# A minibinder on a cupin domain

The starting design is a helical minibinder that lays its fourth and fifth helices across the strands of a cupin type-2 domain-containing protein from Pseudomonadota. Nonpolar side chains meet a hydrophobic patch, and basic ones reach acidic target residues around it.

Target: MTLAAQSEIQIDNDEVRVTEWRLAPGAATGPHRHGMDYVIVPVADAEMTIVAPDGTRSIAQLKTGQSYFRKAGVEHDVLNESTTEIVFLEVELKA

Starting design: GNSEDLSLSNFAGLSDDELIDEFIRQLEKIDPKLAEAVEELLSSMKSRRQRIAFAASFEAAYKNDPEIALRILRGFRKAE

The predicted pose of the binder on its target:
């Protein structure tokens, strides 16, 4: 049984969508593909497990103050296999 | 401009307020009118977390395309 990631949209207009994501220990977003360019803004230090479509696993270290930009087209599943909650903001850039 | 001039990660260990001040200072060197607009938005925001979220996302987008950063500015302004 996999816990679902929780999300809350904070802003959604014709320019941007800002979503807060929370992943409790054991939670996952489920596989998804990003349709928009986006920035990830960590609000706490955390460790994410990233699963690519081919099953390849990697660890991403989220660091407060170290935001990063990604182009649309990224496809992955994001899992929290740690013992602490993962929290970050996702800022999506509308076309 | 050099994307590292706008990177918040270059200031590891600084408080959020210090990061914002340094971000504005660097932006003033590049485009003082844009820096004024960014400073006005930041000063109107009540949430410290939202100020950091805006500054971080604006900086990251600016590294790729300043036009994208302007869309972020407009989007956050509309939320005010």
């Amino acid at each position: 049984m996999t816990l679902a990631a929780q999300s809350e949209i904070q802003i959604d207009n014709d320019e941007v969508r800002v979503t807060e994501w929370r992943l409790a220990p054991g939670a996952a977003t489920g596989p998804h593909r990003h349709g928009m360019d986006y920035v990830i803004v960590p609000v706490a230090d955390a460790e994410m497990t990233i699963v690519a479509p081919d099953g390849t696993r990697s660890i991403a270290q989220l660091k407060t103050g170290q935001s990063y930009f990604r182009k649309a087209g990224v496809e992955h599943d994001v899992l929290n296999e740690s013992t602490t909650e993962i929290v970050f903001l996702e800022v999506e850039l509308k076309a | 401009g050099n994307s590292e001039d706008l990177s918040l990660s270059n200031f590891a260990g600084l408080s959020d307020d210090e990061l914002i001040d340094e971000f504005i200072r660097q932006l003033e060197k590049i485009d003082p009118k844009l820096a004024e607009a960014v400073e006005e938005l930041l000063s109107s925001m009540k949430s410290r977390r939202q100020r950091i979220a805006f500054a971080a996302s604006f900086e990251a987008a600016y590294k790729n395309d300043p036009e994208i950063a302007l869309r972020i500015l407009r989007g956050f302004r509309k939320a005010e």

All structures and effects on binding here are computed estimates, untested by experiment. Each mutant is made from the best design so far, the incumbent, and its mutations are kept only if it takes over that role. Mutations always refer to the binder.

## Ala56→Gly/Ser57→Tyr

In helix 4, Ala56 rests on target Val41, and Ser57 on target Val39 and Val91. Is this mutant worth pursuing? No, it is predicted to bind far worse, and it has no reliable pose. Glycine may loosen the helix, and tyrosine may crowd the valines.

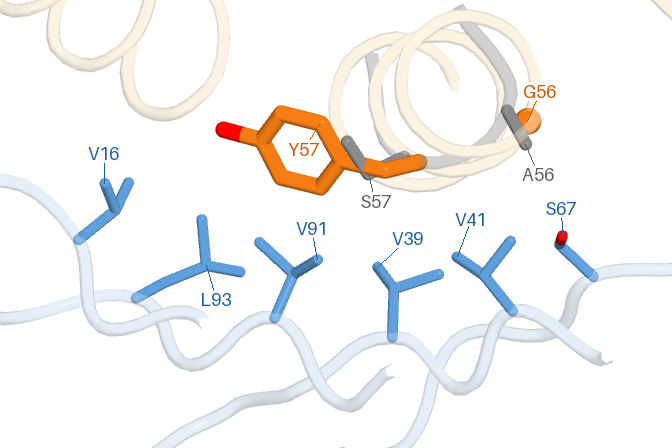
Ala56→Gly/Ser57→Tyr overlaid on the incumbent's pose near target Val39, Val41 and Val91, with old side chains gray, new ones orange and target residues blue. In every panel, a dashed line is a polar contact in that particular model; the text goes by what most predictions agree on, which may be fewer bonds.

## Arg49→Lys/Arg71→Asn

Arg49, in helix 4, forms a salt bridge with target Glu20, touches Val43 and lies near the like-charged Arg22. Arg71, in helix 5, pairs with target Glu15. What do the mutations do to affinity? They are predicted to lower it, leaving the placement uncertain. Lysine keeps the charge with less reach, while asparagine cannot form a salt bridge.

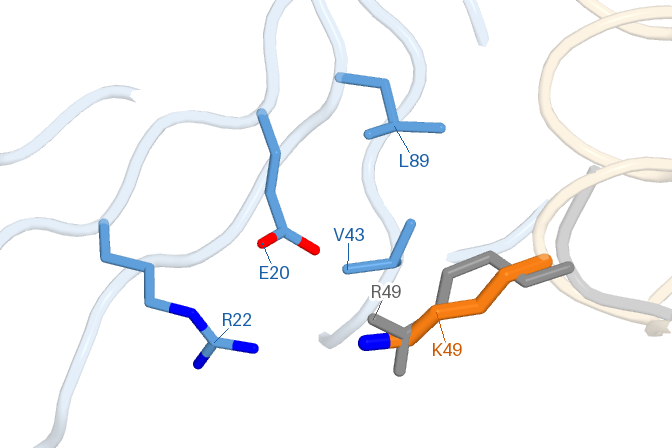
Arg49→Lys overlaid on the incumbent's pose beside target Glu20, Arg22 and Val43.

## Arg71→Lys/Phe76→Leu

Arg71 pairs with target Glu15, while Phe76, also in helix 5, covers target Ile11, Val18 and Val91. How do these mutations rate for binding? Harmful, by prediction, and no clear pose emerges. Both are conservative, but leucine may underfill the patch, and lysine lacks arginine's broad hydrogen-bonding tip.

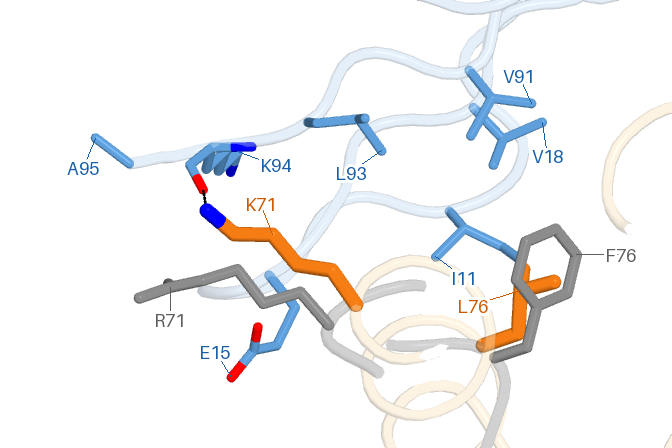
Arg71→Lys/Phe76→Leu with target Glu15, Ile11, Val18 and Val91.

## Arg49→Asn/Ile68→Lys

Arg49 bridges to target Glu20, and Ile68 in helix 5 leans on target Leu93. How does this mutant compare with the incumbent? Its predicted affinity falls short, with docking unresolved. Losing a salt bridge or putting a charge against leucine could each be responsible.

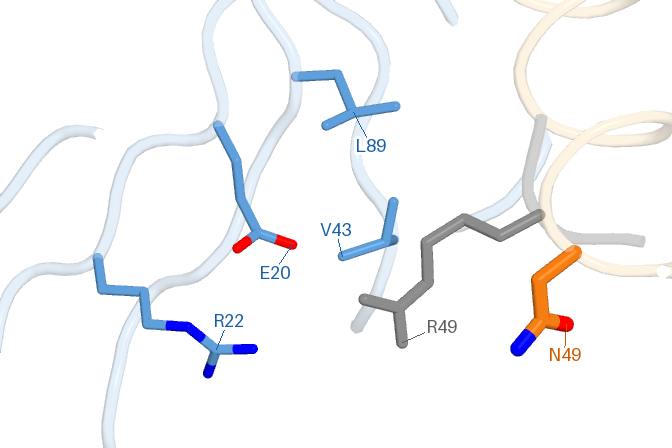
Arg49→Asn overlaid on the incumbent's pose near target Glu20 and Arg22.

## Ala53→Phe/Arg74→Asn

Ala53, in helix 4, only grazes target Val41 and Leu89. Arg74, in helix 5, lies against target Glu15 and pairs with its charge. Is this mutant a poorer binder? Yes, it is predicted to be, and its position is uncertain. The gap by Ala53 may be too small for a ring, and asparagine gives up the charge pairing.

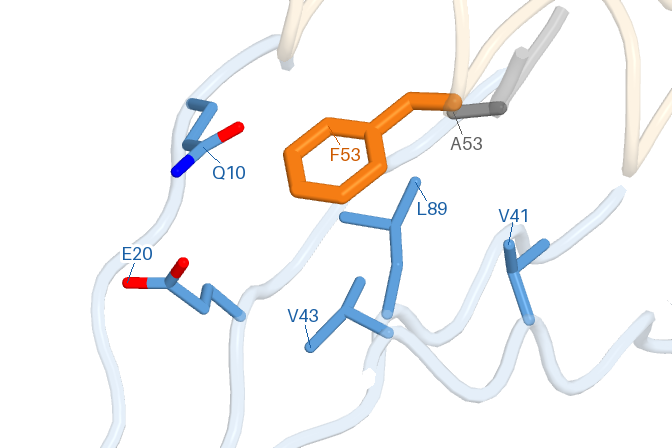
Ala53→Phe among target Val41, Val43 and Leu89.

## Ile68→Phe/Arg74→Ile

Ile68 touches target Leu93, and Arg74 pairs with target Glu15. How do the mutations alter recognition? Modelled recognition worsens, without a dependable pose. Phenylalanine stays nonpolar but may be the wrong shape, and isoleucine offers a carboxylate no partner.

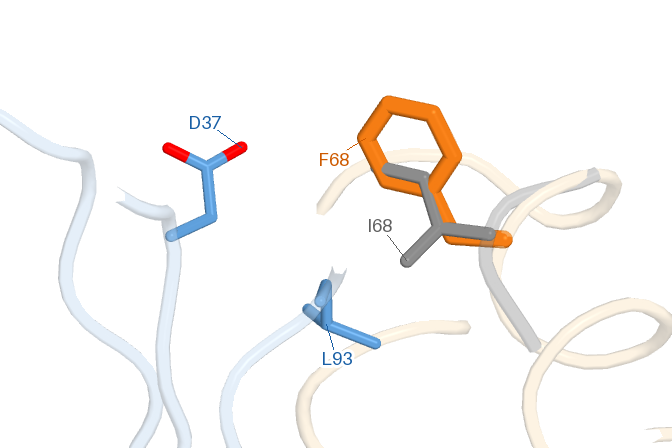
Ile68→Phe overlaid on the incumbent's pose near target Asp37 and Leu93.

## Ile68→Glu/Phe76→Leu

Both original residues make hydrophobic contacts, Ile68 with target Leu93 and Phe76 with target Ile11, Val18 and Val91. Is this pair worth pursuing? No, predicted binding is much weaker and the pose unsettled. The drop exceeds that of the earlier Leu76 mutant, suggesting that an acid at 68 is especially costly.

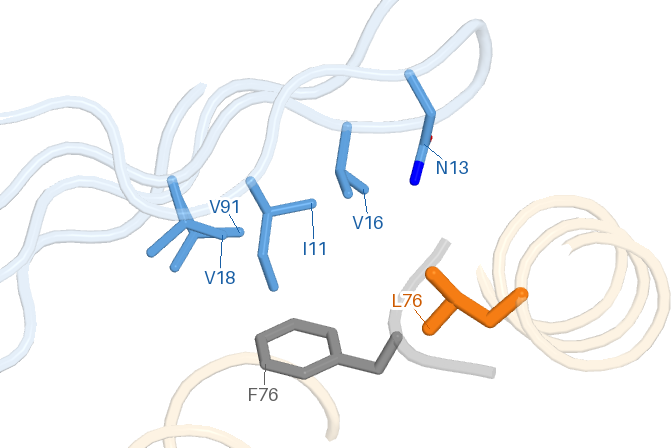
Phe76→Leu overlaid on the incumbent's pose at target Ile11, Val18 and Val91.

## Arg71→Tyr

This mutation alone replaces an arginine paired with target Glu15. What does it do to affinity? It lowers the predicted affinity, and no convincing complex forms. Tyrosine is large and can donate a hydrogen bond, but it is neutral. Together with the asparagine and lysine mutants, this suggests that arginine's charge and reach suit the site.

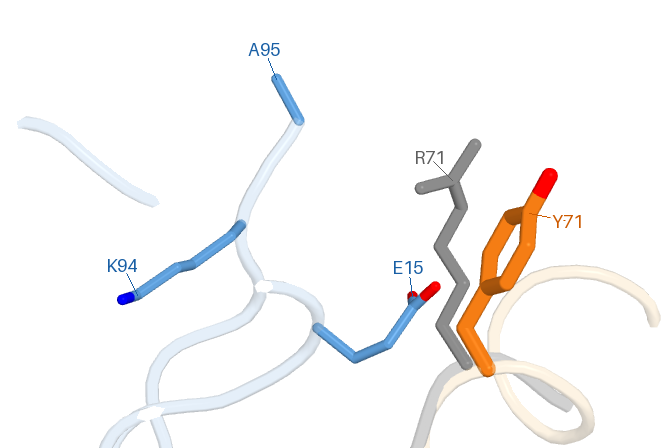
Arg71→Tyr overlaid on the incumbent's pose near target Glu15, Lys94 and Ala95.

## Ser9→Gln/Asn64→Ile

Ser9, in helix 1, touches target Gln66 and makes a backbone-to-backbone hydrogen bond with target Gly65. Asn64, in helix 4, rests on target Phe69. How does the pair rate for binding? Harmful in the prediction, with no firm placement. The contacts offer little explanation, since glutamine retains the backbone groups and isoleucine could in principle pack against a ring.

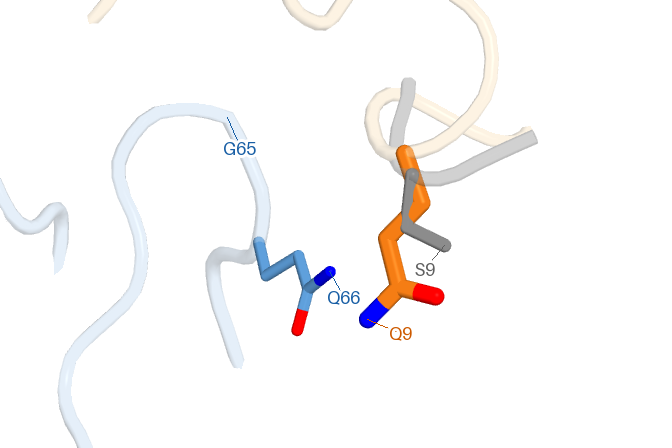
Ser9→Gln overlaid on the incumbent's pose beside target Gly65 and Gln66.

## Ala56→Ser

Ala56 sets its methyl group against target Val41. How does the serine mutant compare with the incumbent? It far outperforms it in predicted binding and becomes the new incumbent.

Ser56 trades the Val41 contact for a hydrogen bond to target Ser67, while binder Lys78 stops touching target Asn13. The hydroxyl probably explains the gain: it adds a directional bond with very little bulk, which neither alanine nor glycine can offer.

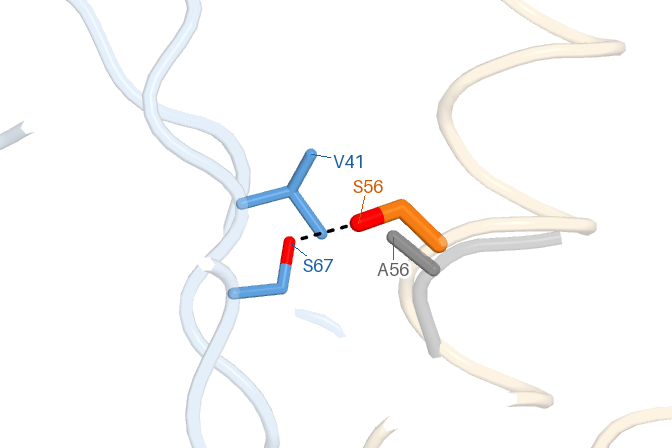
Ala56→Ser with target Val41 and Ser67.

## Ile68→Lys

In the new incumbent, Ile68 touches both Phe69 and Leu93 of the target. Is the lysine mutant a poorer binder? Yes, far poorer by prediction, and it lacks a trustworthy pose. This time the mutation stands alone, so the loss belongs to position 68. A charged tip probably sits badly between two hydrophobic residues.

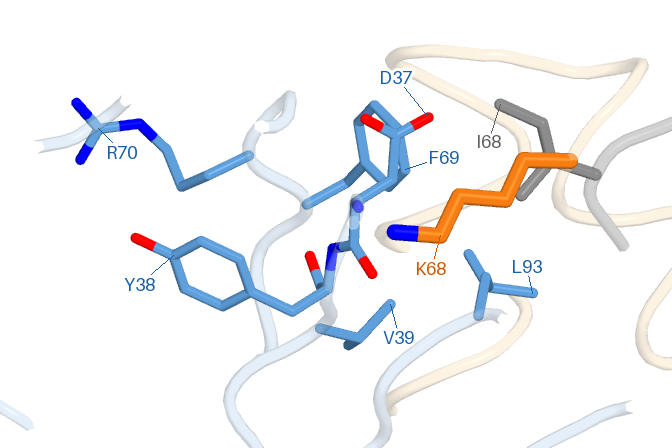
Ile68→Lys overlaid on the incumbent's pose near target Phe69 and Leu93.

## Leu8→His/Lys78→Phe

Leu8, in helix 1, has no persistent target contact. Lys78, in helix 5, forms salt bridges with target Asp14 and Glu15. How do the mutations alter recognition? It is predicted to worsen sharply.

His8 likewise makes no lasting contact. Phe78 lies against Glu15 without the salt bridges, and binder Arg71 loses a contact with target Leu93. The missing charge is the likeliest cause, although His8 could affect the binder's fold.

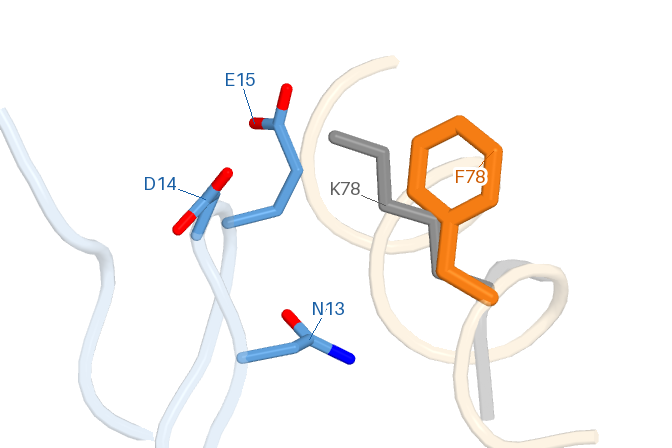
Lys78→Phe beside target Asn13, Asp14 and Glu15.

## Arg49→His/Ser57→Trp

Arg49 pairs with target Glu20 and now touches Leu89 as well as Val43. Ser57 sits against target Val39 and Val91. Is this mutant worth pursuing? No, it is expected to bind far worse, and its docking is undefined. Histidine is short and mostly neutral, and tryptophan, like tyrosine earlier, may not fit at 57.

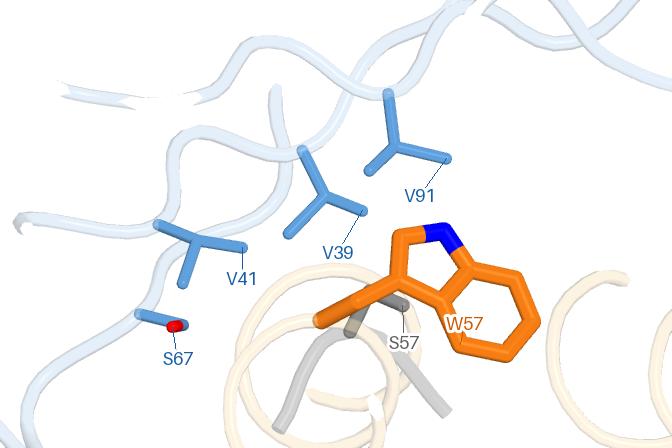
Ser57→Trp overlaid on the incumbent's pose among target Val39, Val41 and Val91.

## Arg74→Gln/Phe76→Met

Arg74 pairs with target Glu15, and Phe76 covers target Ile11, Val18 and Val91. What happens to affinity? The computed affinity drops steeply, with no secure pose. Glutamine removes a charge, and flexible methionine may cover the patch less well than a flat ring.

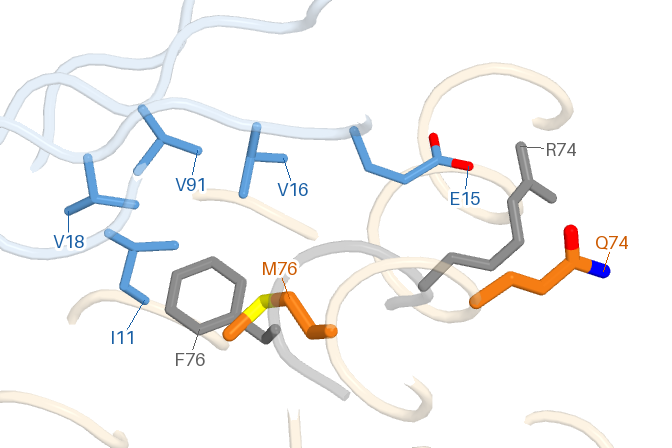
Arg74→Gln/Phe76→Met overlaid on the incumbent's pose near target Glu15, Ile11, Val18 and Val91.

## Ser56→Thr/Phe76→Trp

Ser56 hydrogen-bonds to target Ser67, and Phe76 lies on target Ile11, Val18 and Val91. How do these mutations rate for binding? Beneficial, by prediction, and both pass into the new incumbent.

Thr56 keeps the hydrogen bond and adds a contact with target Gly65. Trp76 covers the same residues as phenylalanine, while binder Ser57 loses touch with target Val91. Each mutation preserves its chemistry and adds surface, so either or both may account for the gain.

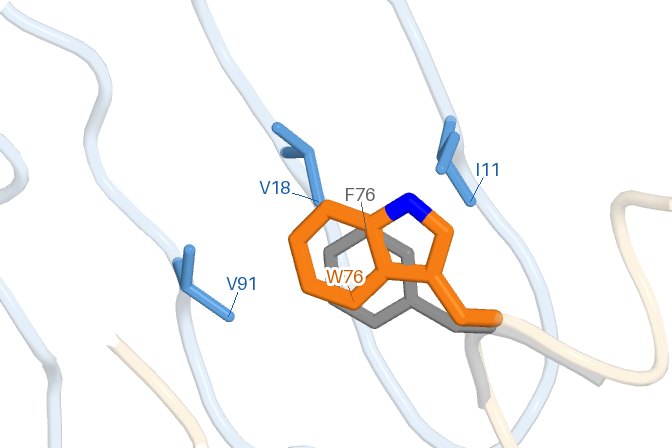
Phe76→Trp against target Ile11, Val18 and Val91.

## Gln50→Tyr/Gly75→Ile

Gln50, in helix 4, hydrogen-bonds to target Gln10. The backbone of Gly75, in helix 5, hydrogen-bonds to target Asn13. How does this mutant compare with the incumbent? It falls far short in predicted affinity and finds no definite pose. Isoleucine may block the close backbone approach, and tyrosine may not reproduce glutamine's bond.

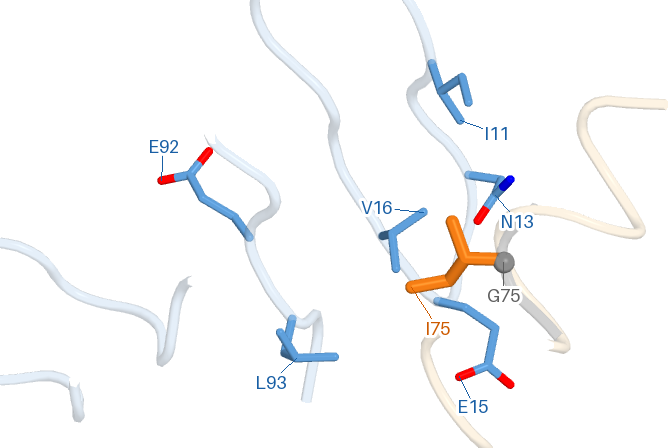
Gly75→Ile overlaid on the incumbent's pose near target Ile11, Asn13 and Val16.

## Gln50→Lys/Lys78→Tyr

Gln50 bonds to target Gln10, while Lys78 pairs with target Asp14 and touches Glu15. Is this mutant a poorer binder? Yes, the prediction is much poorer and the placement doubtful. An aromatic residue at 78 again removes a charge from the acidic loop, though lysine at 50 may share the blame.

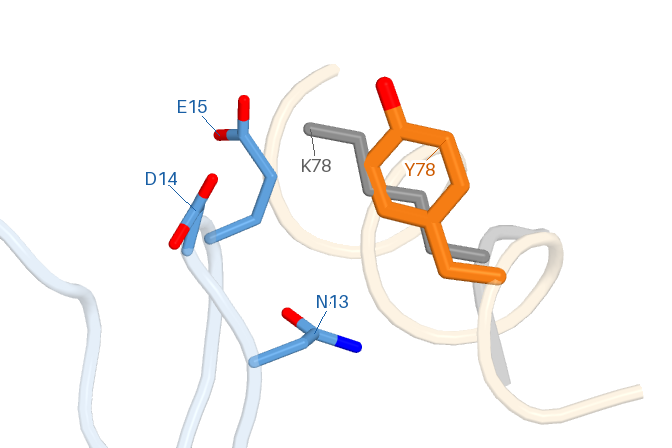
Lys78→Tyr beside target Asn13, Asp14 and Glu15.

## Arg74→Asn/Gly75→Phe

These neighbours face one target loop, Arg74 pairing with Glu15 and Gly75 bonding to Asn13. How do the mutations alter recognition? Modelled recognition deteriorates greatly, and the binder cannot be placed with assurance. The mutant probably both loses a charge pair and crowds the loop with a ring.

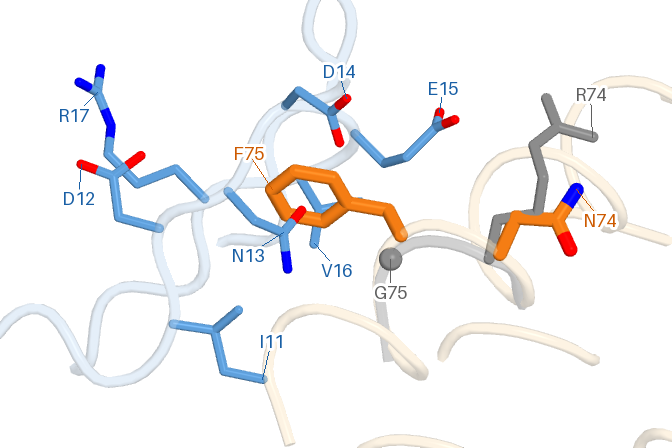
Arg74→Asn/Gly75→Phe overlaid on the incumbent's pose near target Asn13, Asp14 and Glu15.

## Glu28→Lys/Asn64→Glu

Glu28, in helix 2, has no lasting target contact, and Asn64 rests on target Phe69. Is this mutant worth pursuing? Yes, it is predicted to bind better, and it becomes the incumbent.

Lys28 makes no steady contact either, and Glu64 still rests on Phe69, so the contacts do not explain the gain. Glu64 might benefit from nearby target Lys71, but no salt bridge appears, and neither mutation is tested alone.

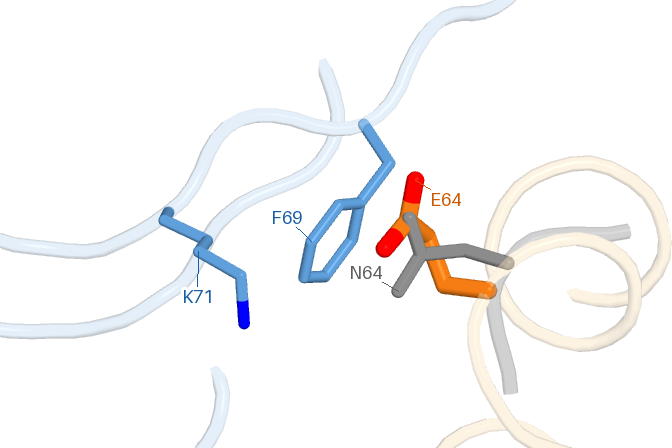
Asn64→Glu with target Phe69 and Lys71.

## What this target wants

The best design overall carries Glu28→Lys/Ala56→Thr/Asn64→Glu/Phe76→Trp. It is predicted to bind far better than the start, with a confidently modelled interface.

Final design: GNSEDLSLSNFAGLSDDELIDEFIRQLKKIDPKLAEAVEELLSSMKSRRQRIAFATSFEAAYKEDPEIALRILRGWRKAE

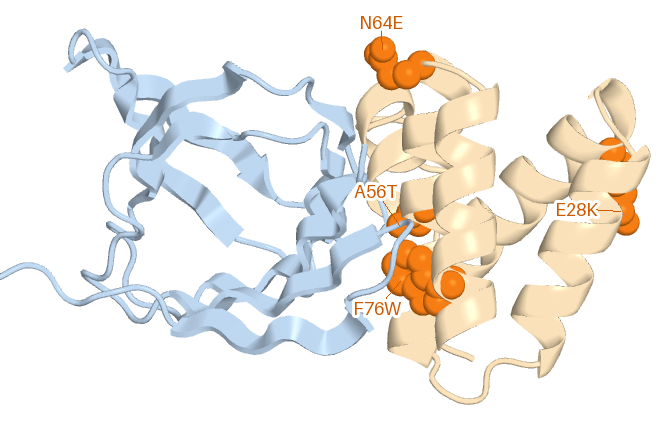
The final complex, with the target pale blue, the binder pale orange and side chains that differ from the start as orange spheres.

The predictions favor an interface carried by helices 4 and 5. Binder position 56 wants a small hydroxyl side chain, serine or threonine, to bond with target Ser67. Position 68 suits isoleucine against target Phe69 and Leu93, and position 76 an aromatic ring over target Ile11, Val18 and Val91.

Around that core, they favor arginine at 71 and 74 and lysine at 78, facing target Asp14 and Glu15. Arginine at 49 and glutamine at 50 serve target Glu20 and Gln10. Glutamate at 64 and lysine at 28 are favored together, for reasons that remain unclear.

The predictions argue against charge at 68, bulk at 53, 57 or 75, and neutral replacements for the basic residues. The evidence is firmest at 56, 68 and 71, where single mutations isolate the effect; elsewhere it rests on pairs.